Editing a nanobody against an AraC effector-binding domain

The target is an AraC effector-binding domain-containing protein from Actinomycetota.

Target sequence: MQDYEVHEESRIAQVTAVVRSTLAVEEIGPWLKKSYGDIDRVLSERQAGPTGPPFARYRMLGGGRFEIEAGFPTTSPIDPVGDVGPSELPGGQVAVTVHVGPYDAMEPAYKALETWVNEHGGKVGDPWEVYFSDPSTDPAGWRTEIVQPFRPAEPELPAGDGR

Starting nanobody, numbered sequentially along its chain: QVQLVESGGGVVQTGDSLMLSCTVSGHISKRGALGWFRQTPRKQREFVAAIFVSSGSTIYGNSVKGRFTVSRDNAKNMVYLRMNSLKPEDTAVYFCAVDPWVLPGSTPVKNYLYWGQGTQVTVSS

Every structure and binding effect here is a prediction drawn from computed interfaces, not a measurement.

What is the expected binding outcome of F52I/S55N/D99I? In the parent, meaning the best design so far, Phe52 lies against target Pro135 and Ser136, Ser55 hydrogen-bonds to that serine, and Asp99 forms a salt bridge with target Lys33.

Result: Probably diminished binding, so the parent stays. The mutant has no reliable modelled pose. Isoleucine cannot pair with lysine's charge, which may matter, but the edits cannot be judged separately.

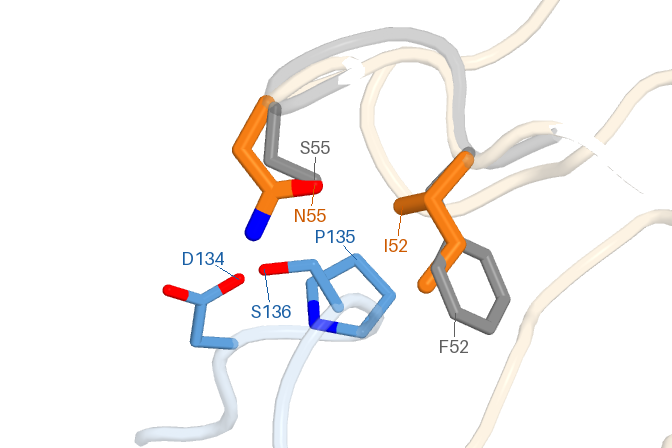
F52I and S55N overlaid on the parent's pose, with old side chains gray, new ones orange, and target Asp134, Pro135 and Ser136 blue. Throughout, dashed lines are the polar contacts of just the one model drawn; the text goes by what most predictions agree on, which may be fewer bonds.

What does F52M/P104M do to affinity? Binder Phe52 contacts target Pro135 and Ser136, while Pro104, in the binder's CDR3 loop, sits against target Tyr103, Pro139 and Trp142.

Result: Lowers it, by prediction, and neither edit is kept. The mutant's placement is uncertain. Trading rings for flexible chains may cost shape at either site.

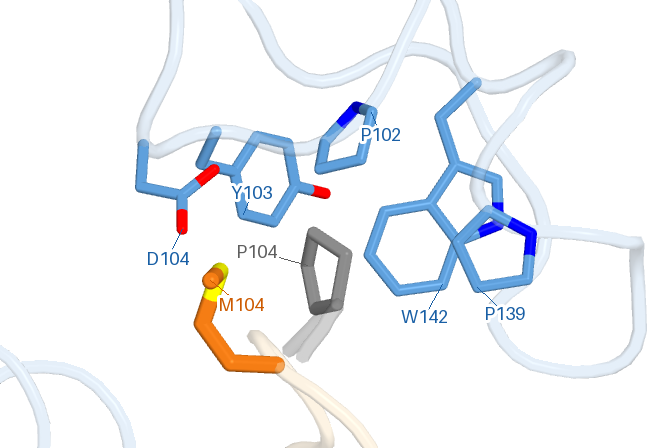
P104M beside target Tyr103, Pro139 and Trp142.

Is S57Y/P104M a help, a hindrance, or neither? Ser57, in the binder's CDR2, only grazes target Ser136, and binder Pro104 meets target Tyr103, Pro139 and Trp142.

Result: A predicted hindrance, so the parent stands. No dependable pose emerges. Suspicion falls on P104M, shared with the previous mutant, though neither isolates it.

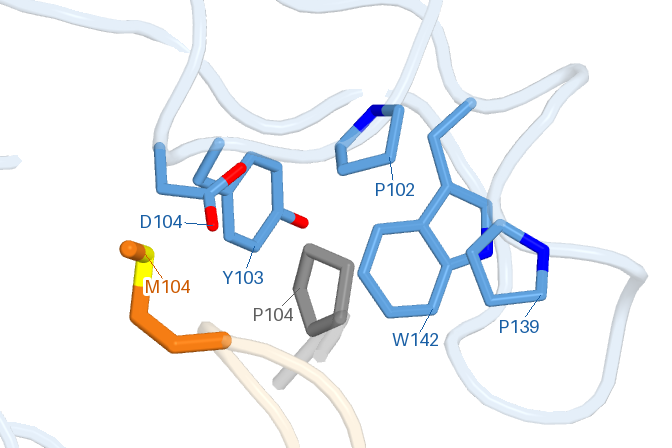
This mutant's P104M edit near target Tyr103, Pro139 and Trp142.

Is D99G/P100L likely to gain or lose affinity? Both CDR3 residues engage target Lys33, Asp99 through a salt bridge and Pro100 through packing.

Result: Likely to lose affinity in the model, and the edits are dropped. The new contacts are unresolved, but removing a charge while loosening the backbone could unsettle the loop.

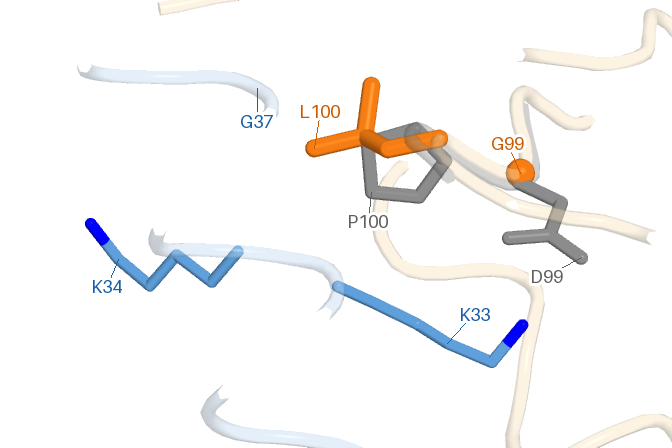
D99G/P100L overlaid on the parent's pose, with target Lys33, Lys34 and Gly37.

What outcome is expected of R31Y/L113Q? Binder Arg31, in CDR1, hydrogen-bonds to the backbone of target Ser133 and touches Pro135. Binder Leu113, in CDR3, rests on target Lys33 and Lys34.

Result: Diminished binding is expected, and the parent remains. The model cannot place this mutant with confidence. Tyrosine may miss arginine's hydrogen bond, or polar glutamine may suit the lysines' hydrocarbon stems poorly.

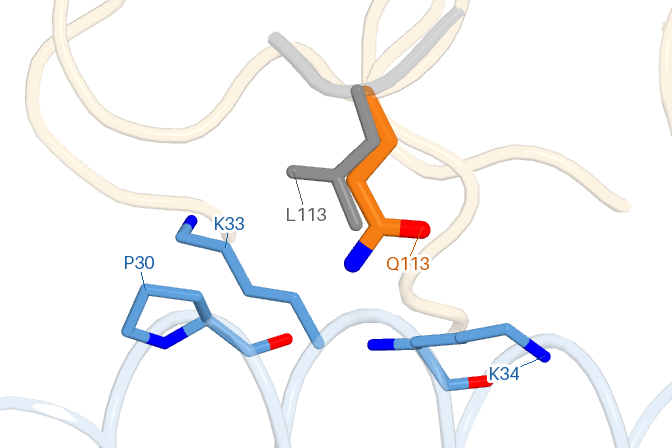
L113Q overlaid on the parent's pose, with target Pro30, Lys33 and Lys34.

What does P100S do to affinity? The binder's Pro100 ring leans on target Lys33.

Result: Lowers predicted affinity, so proline stays. No trustworthy pose shows why, but proline plausibly supplies a nonpolar surface and a backbone restraint that serine lacks.

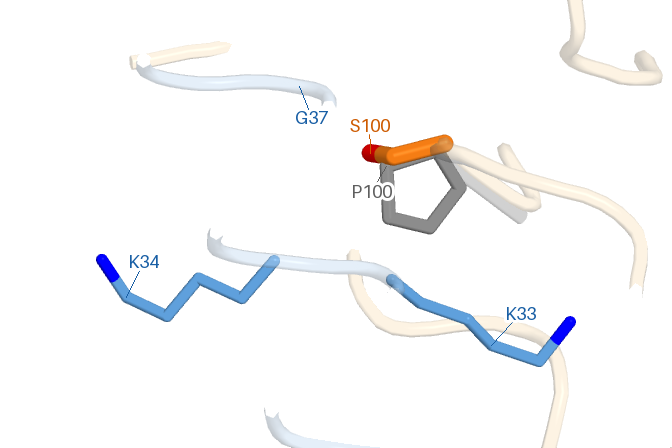
P100S beside target Lys33, Lys34 and Gly37.

Does S106G/L113Y help, hinder, or neither? In CDR3, Ser106 has no consistent contact with the target, and Leu113 lies along target Lys33 and Lys34.

Result: A predicted help, and this mutant becomes the parent. Binder Tyr113 meets target Pro30 and Lys34, giving up Lys33, while Gly106 still has no steady partner. Ring packing against proline could contribute, as could glycine's backbone freedom, so neither edit can claim the gain.

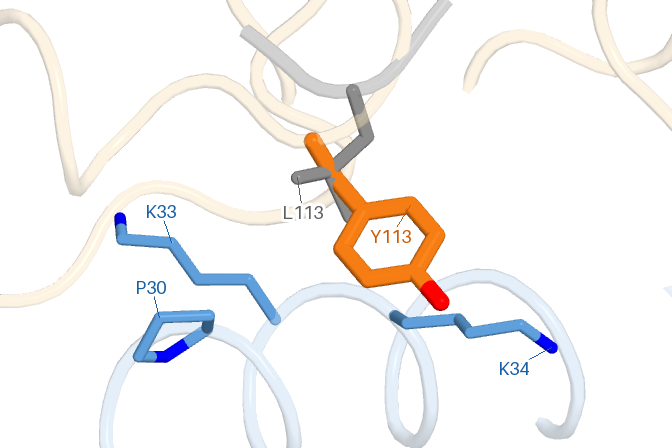
L113Y beside target Pro30, Lys33 and Lys34.

Is S55L/W101S/Y113Q likely to gain or lose affinity? Binder Ser55 touches target Ser136, and binder Tyr113 touches target Pro30 and Lys34. Trp101, in CDR3, nestles among target Lys33, Tyr36, Asp40, Pro54 and Phe72, its backbone hydrogen-bonded to that lysine.

Result: Likely to lose a great deal of predicted affinity, so nothing carries forward. The pose is uncertain. Serine cannot fill tryptophan's space, an appealing explanation, although the other edits may share the blame.

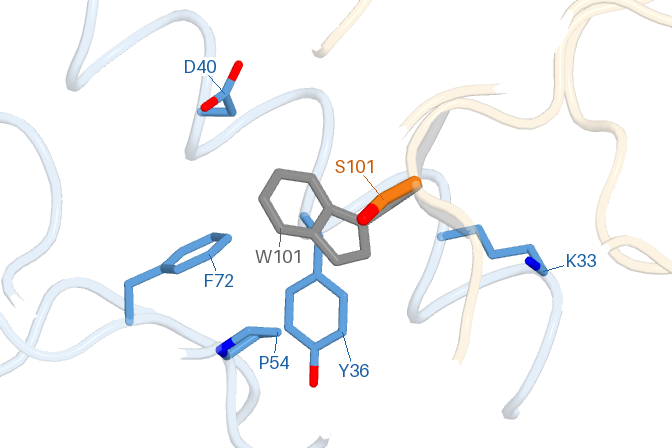
W101S overlaid on the parent's pose, with target Lys33, Tyr36, Asp40, Pro54 and Phe72.

What is the expected outcome of L103I? Leu103, in CDR3, fits against target Leu32, Lys33, Tyr36, Tyr103 and Tyr131.

Result: Greatly diminished binding is predicted, and leucine is retained. No reliable contacts are available for the mutant. Since both side chains are nonpolar and equal in size, isoleucine's branching next to the backbone probably fits this site or loop poorly.

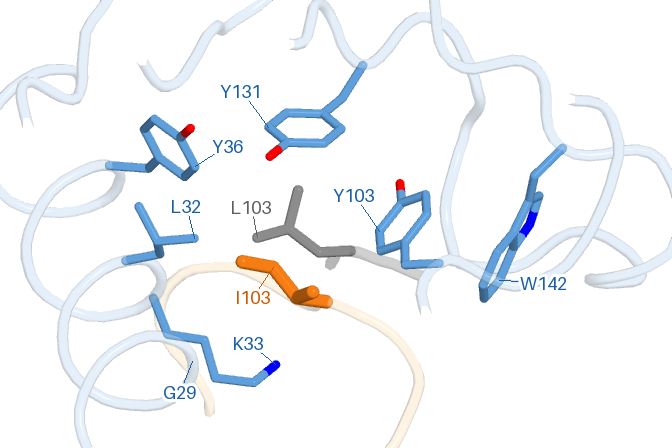
L103I among target Leu32, Lys33, Tyr36, Tyr103 and Tyr131.

What does K30R/R31N/F52L do to affinity? In the parent, Lys30 of CDR1 has no lasting target contact, Arg31 hydrogen-bonds to the backbone of target Ser133, and Phe52 rests on target Pro135.

Result: Raises computed affinity, and all three edits enter the parent. Binder Asn31 hydrogen-bonds to target Ser133 and touches Trp142, while binder Arg30 and Leu52 just brush target Asp40 and Pro139, respectively. Elsewhere, binder His27 and Ser29 gain packing against target Asp40, and binder Ser55 against target Pro135, though binder Tyr113 loses target Pro30. Smaller side chains at 31 and 52 may let the loops settle closer, but no edit is isolated.

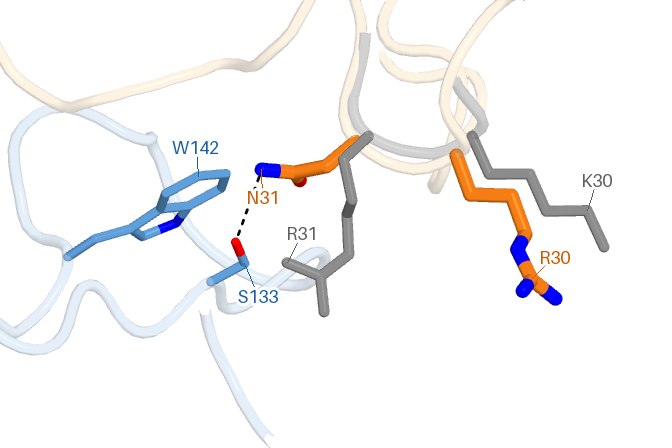
R31N and K30R, with target Ser133 and Trp142.

What is the verdict on Y113L: help, hindrance, or neither? The parent's Tyr113 now packs against target Lys34 alone.

Result: A large predicted help, making this mutant the parent. The restored leucine spans target Pro30, Lys33 and Lys34, although binder Leu103 loses contact with Lys33. Leucine seems to fit the proline ring and lysine stems better in this setting. The earlier S106G/L113Y gain may therefore come from glycine, or the intervening edits may change what position 113 prefers.

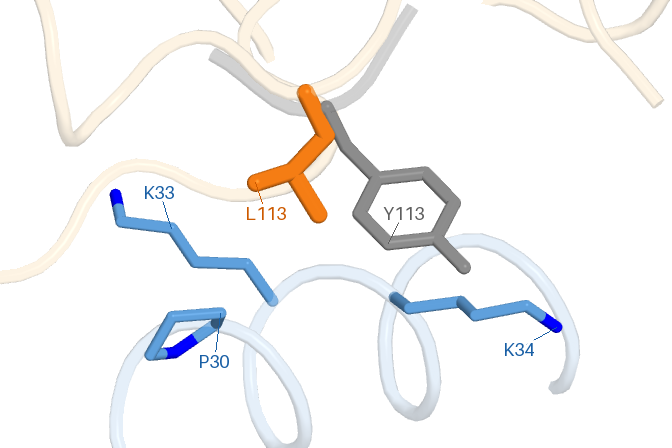
Y113L beside target Pro30, Lys33 and Lys34.

Should H27Y/L103E/L113Y gain or lose affinity? His27, in CDR1, packs against target Asp40 and Arg41, hydrogen-bonding to the former and to the latter's backbone. Binder Leu103 contacts target Leu32, Tyr103 and Tyr131, and binder Leu113 covers target Pro30, Lys33 and Lys34.

Result: It is expected to lose heavily and is discarded. No clear pose emerges. Glutamate would bring charge into a largely nonpolar site, tyrosine at 27 could disrupt histidine's bonds, and L113Y reverses the preceding gain, so any of them may contribute.

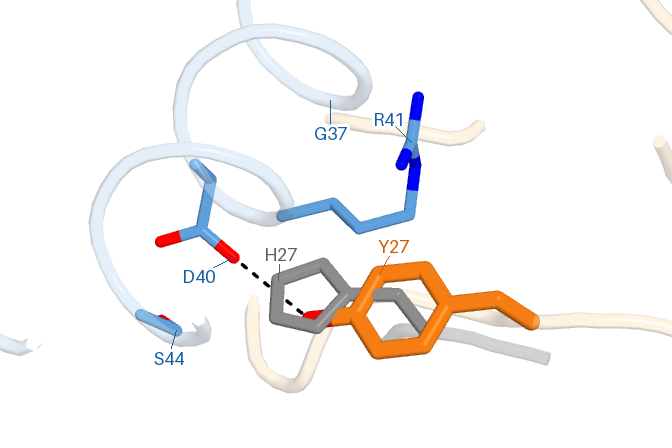
H27Y near target Gly37, Asp40, Arg41 and Ser44.

What binding outcome is expected of V102F? Val102, in CDR3, sits against target Pro139 and Trp142.

Result: Much weaker modelled binding, so valine stays. Phenylalanine keeps target Trp142 but exchanges Pro139 for Pro135, a swap binder Leu52 also makes. Binder Leu103 gains target Lys33 and Tyr36, while binder Arg30 and Asn31 lose target Pro50 and Trp142, respectively. The larger ring appears to shift neighboring loops at a cost the new contacts do not repay.

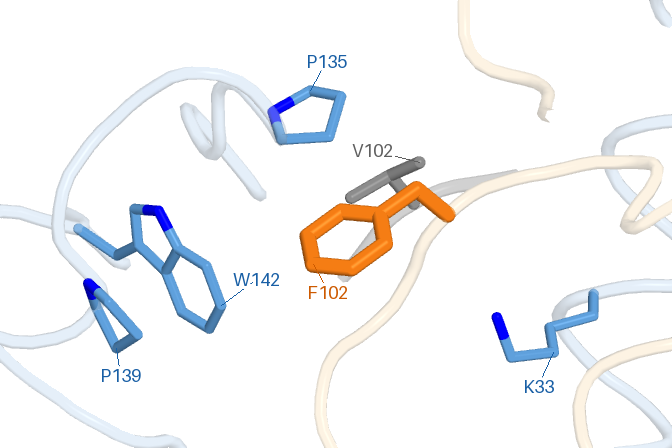
V102F with target Lys33, Pro135, Pro139 and Trp142.

What does S54N/P104K/N111R do to affinity? Ser54 of CDR2 touches target Pro135, and Asn111 of CDR3 touches target Lys33. Binder Pro104 now lies against target Gly101 and shares a backbone-to-backbone hydrogen bond with target Tyr103.

Result: Lowers it sharply in the prediction, leaving the parent unchanged. Without a credible pose, explanations are tentative: losing proline may relax the loop, and arginine may be repelled by target Lys33.

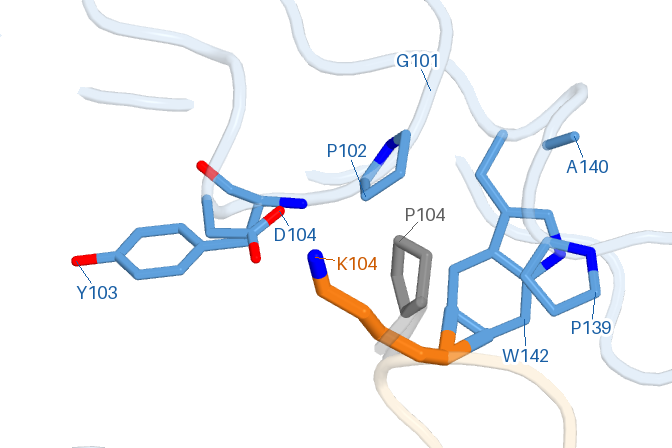
P104K near target Gly101, Tyr103, Pro139 and Trp142.

Is R30I/S54F/N111R a help, a hindrance, or neither? In this parent, Arg30 forms a salt bridge with target Asp40 and touches Pro50. Binder Ser54 and Asn111 meet target Pro135 and Lys33, respectively.

Result: A major predicted hindrance, and no edit is kept. The binding geometry is unresolved. Removing the salt bridge, adding bulk at 54 or again placing arginine beside lysine could each be costly.

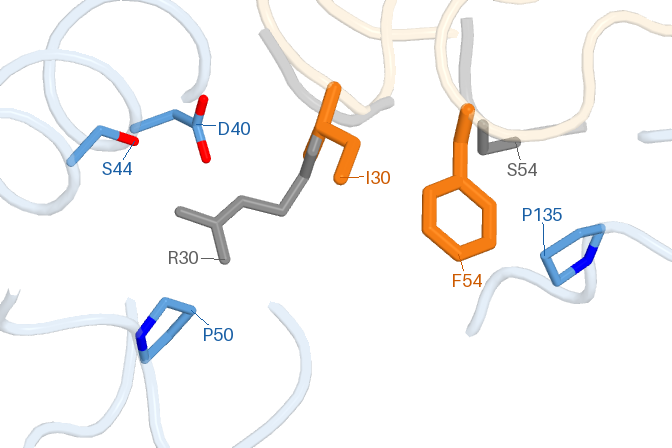
R30I and S54F overlaid on the parent's pose, with target Asp40, Ser44, Pro50 and Pro135.

Is D99L/Y114H likely to gain or lose affinity? Binder Asp99 packs against target Lys33 and pairs with its charge, while Tyr114, also in CDR3, only skims target Lys34.

Result: Likely to lose much of its computed affinity, so the parent holds. The mutant cannot be placed reliably. Every mutant replacing binder Asp99 fares worse, which points toward the salt bridge, but each carries other edits too.

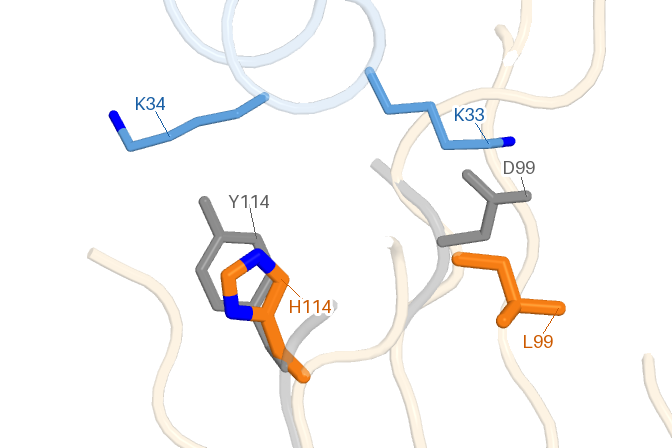
D99L/Y114H overlaid on the parent's pose, with target Lys33 and Lys34.

The best design overall is the Y113L mutant, which differs from the start by K30R/R31N/F52L/S106G. It is predicted to bind far better than the starting nanobody, with a confidently modelled interface.

Final sequence: QVQLVESGGGVVQTGDSLMLSCTVSGHISRNGALGWFRQTPRKQREFVAAILVSSGSTIYGNSVKGRFTVSRDNAKNMVYLRMNSLKPEDTAVYFCAVDPWVLPGGTPVKNYLYWGQGTQVTVSS

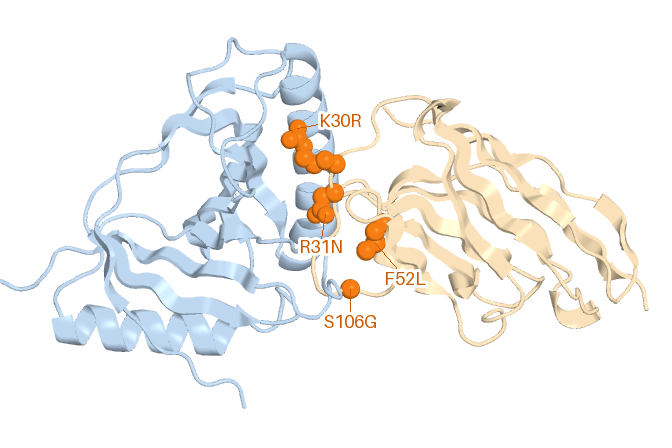
The whole final complex, with the target pale blue, the binder pale orange, and side chains that differ from the start as orange spheres.

What does this target want from a binder? The predictions favor a closely fitted, largely nonpolar CDR3: a large aromatic Trp101 against target Tyr36, Pro54 and Phe72, a small Val102 against target Pro139 and Trp142, and Leu103 against target Leu32, Tyr103 and Tyr131. Around target Lys33 they favor the binder's acidic Asp99, rigid Pro100 and aliphatic Leu113. Single edits support the choices at 100, 102, 103 and 113, while the rest are inferred from contacts and combined edits.

On that weaker evidence, they also favor binder His27 and Arg30 as polar partners for target Asp40, along with the binder's compact Asn31 and Leu52, rigid Pro104 and flexible Gly106. They argue against added bulk at binder position 102, isoleucine at 103, serine at 100 and, in the final setting, tyrosine at 113. More tentatively, they discourage shrinking the binder's Trp101, putting charge at 103, removing its salt bridges or adding positive charge beside target Lys33.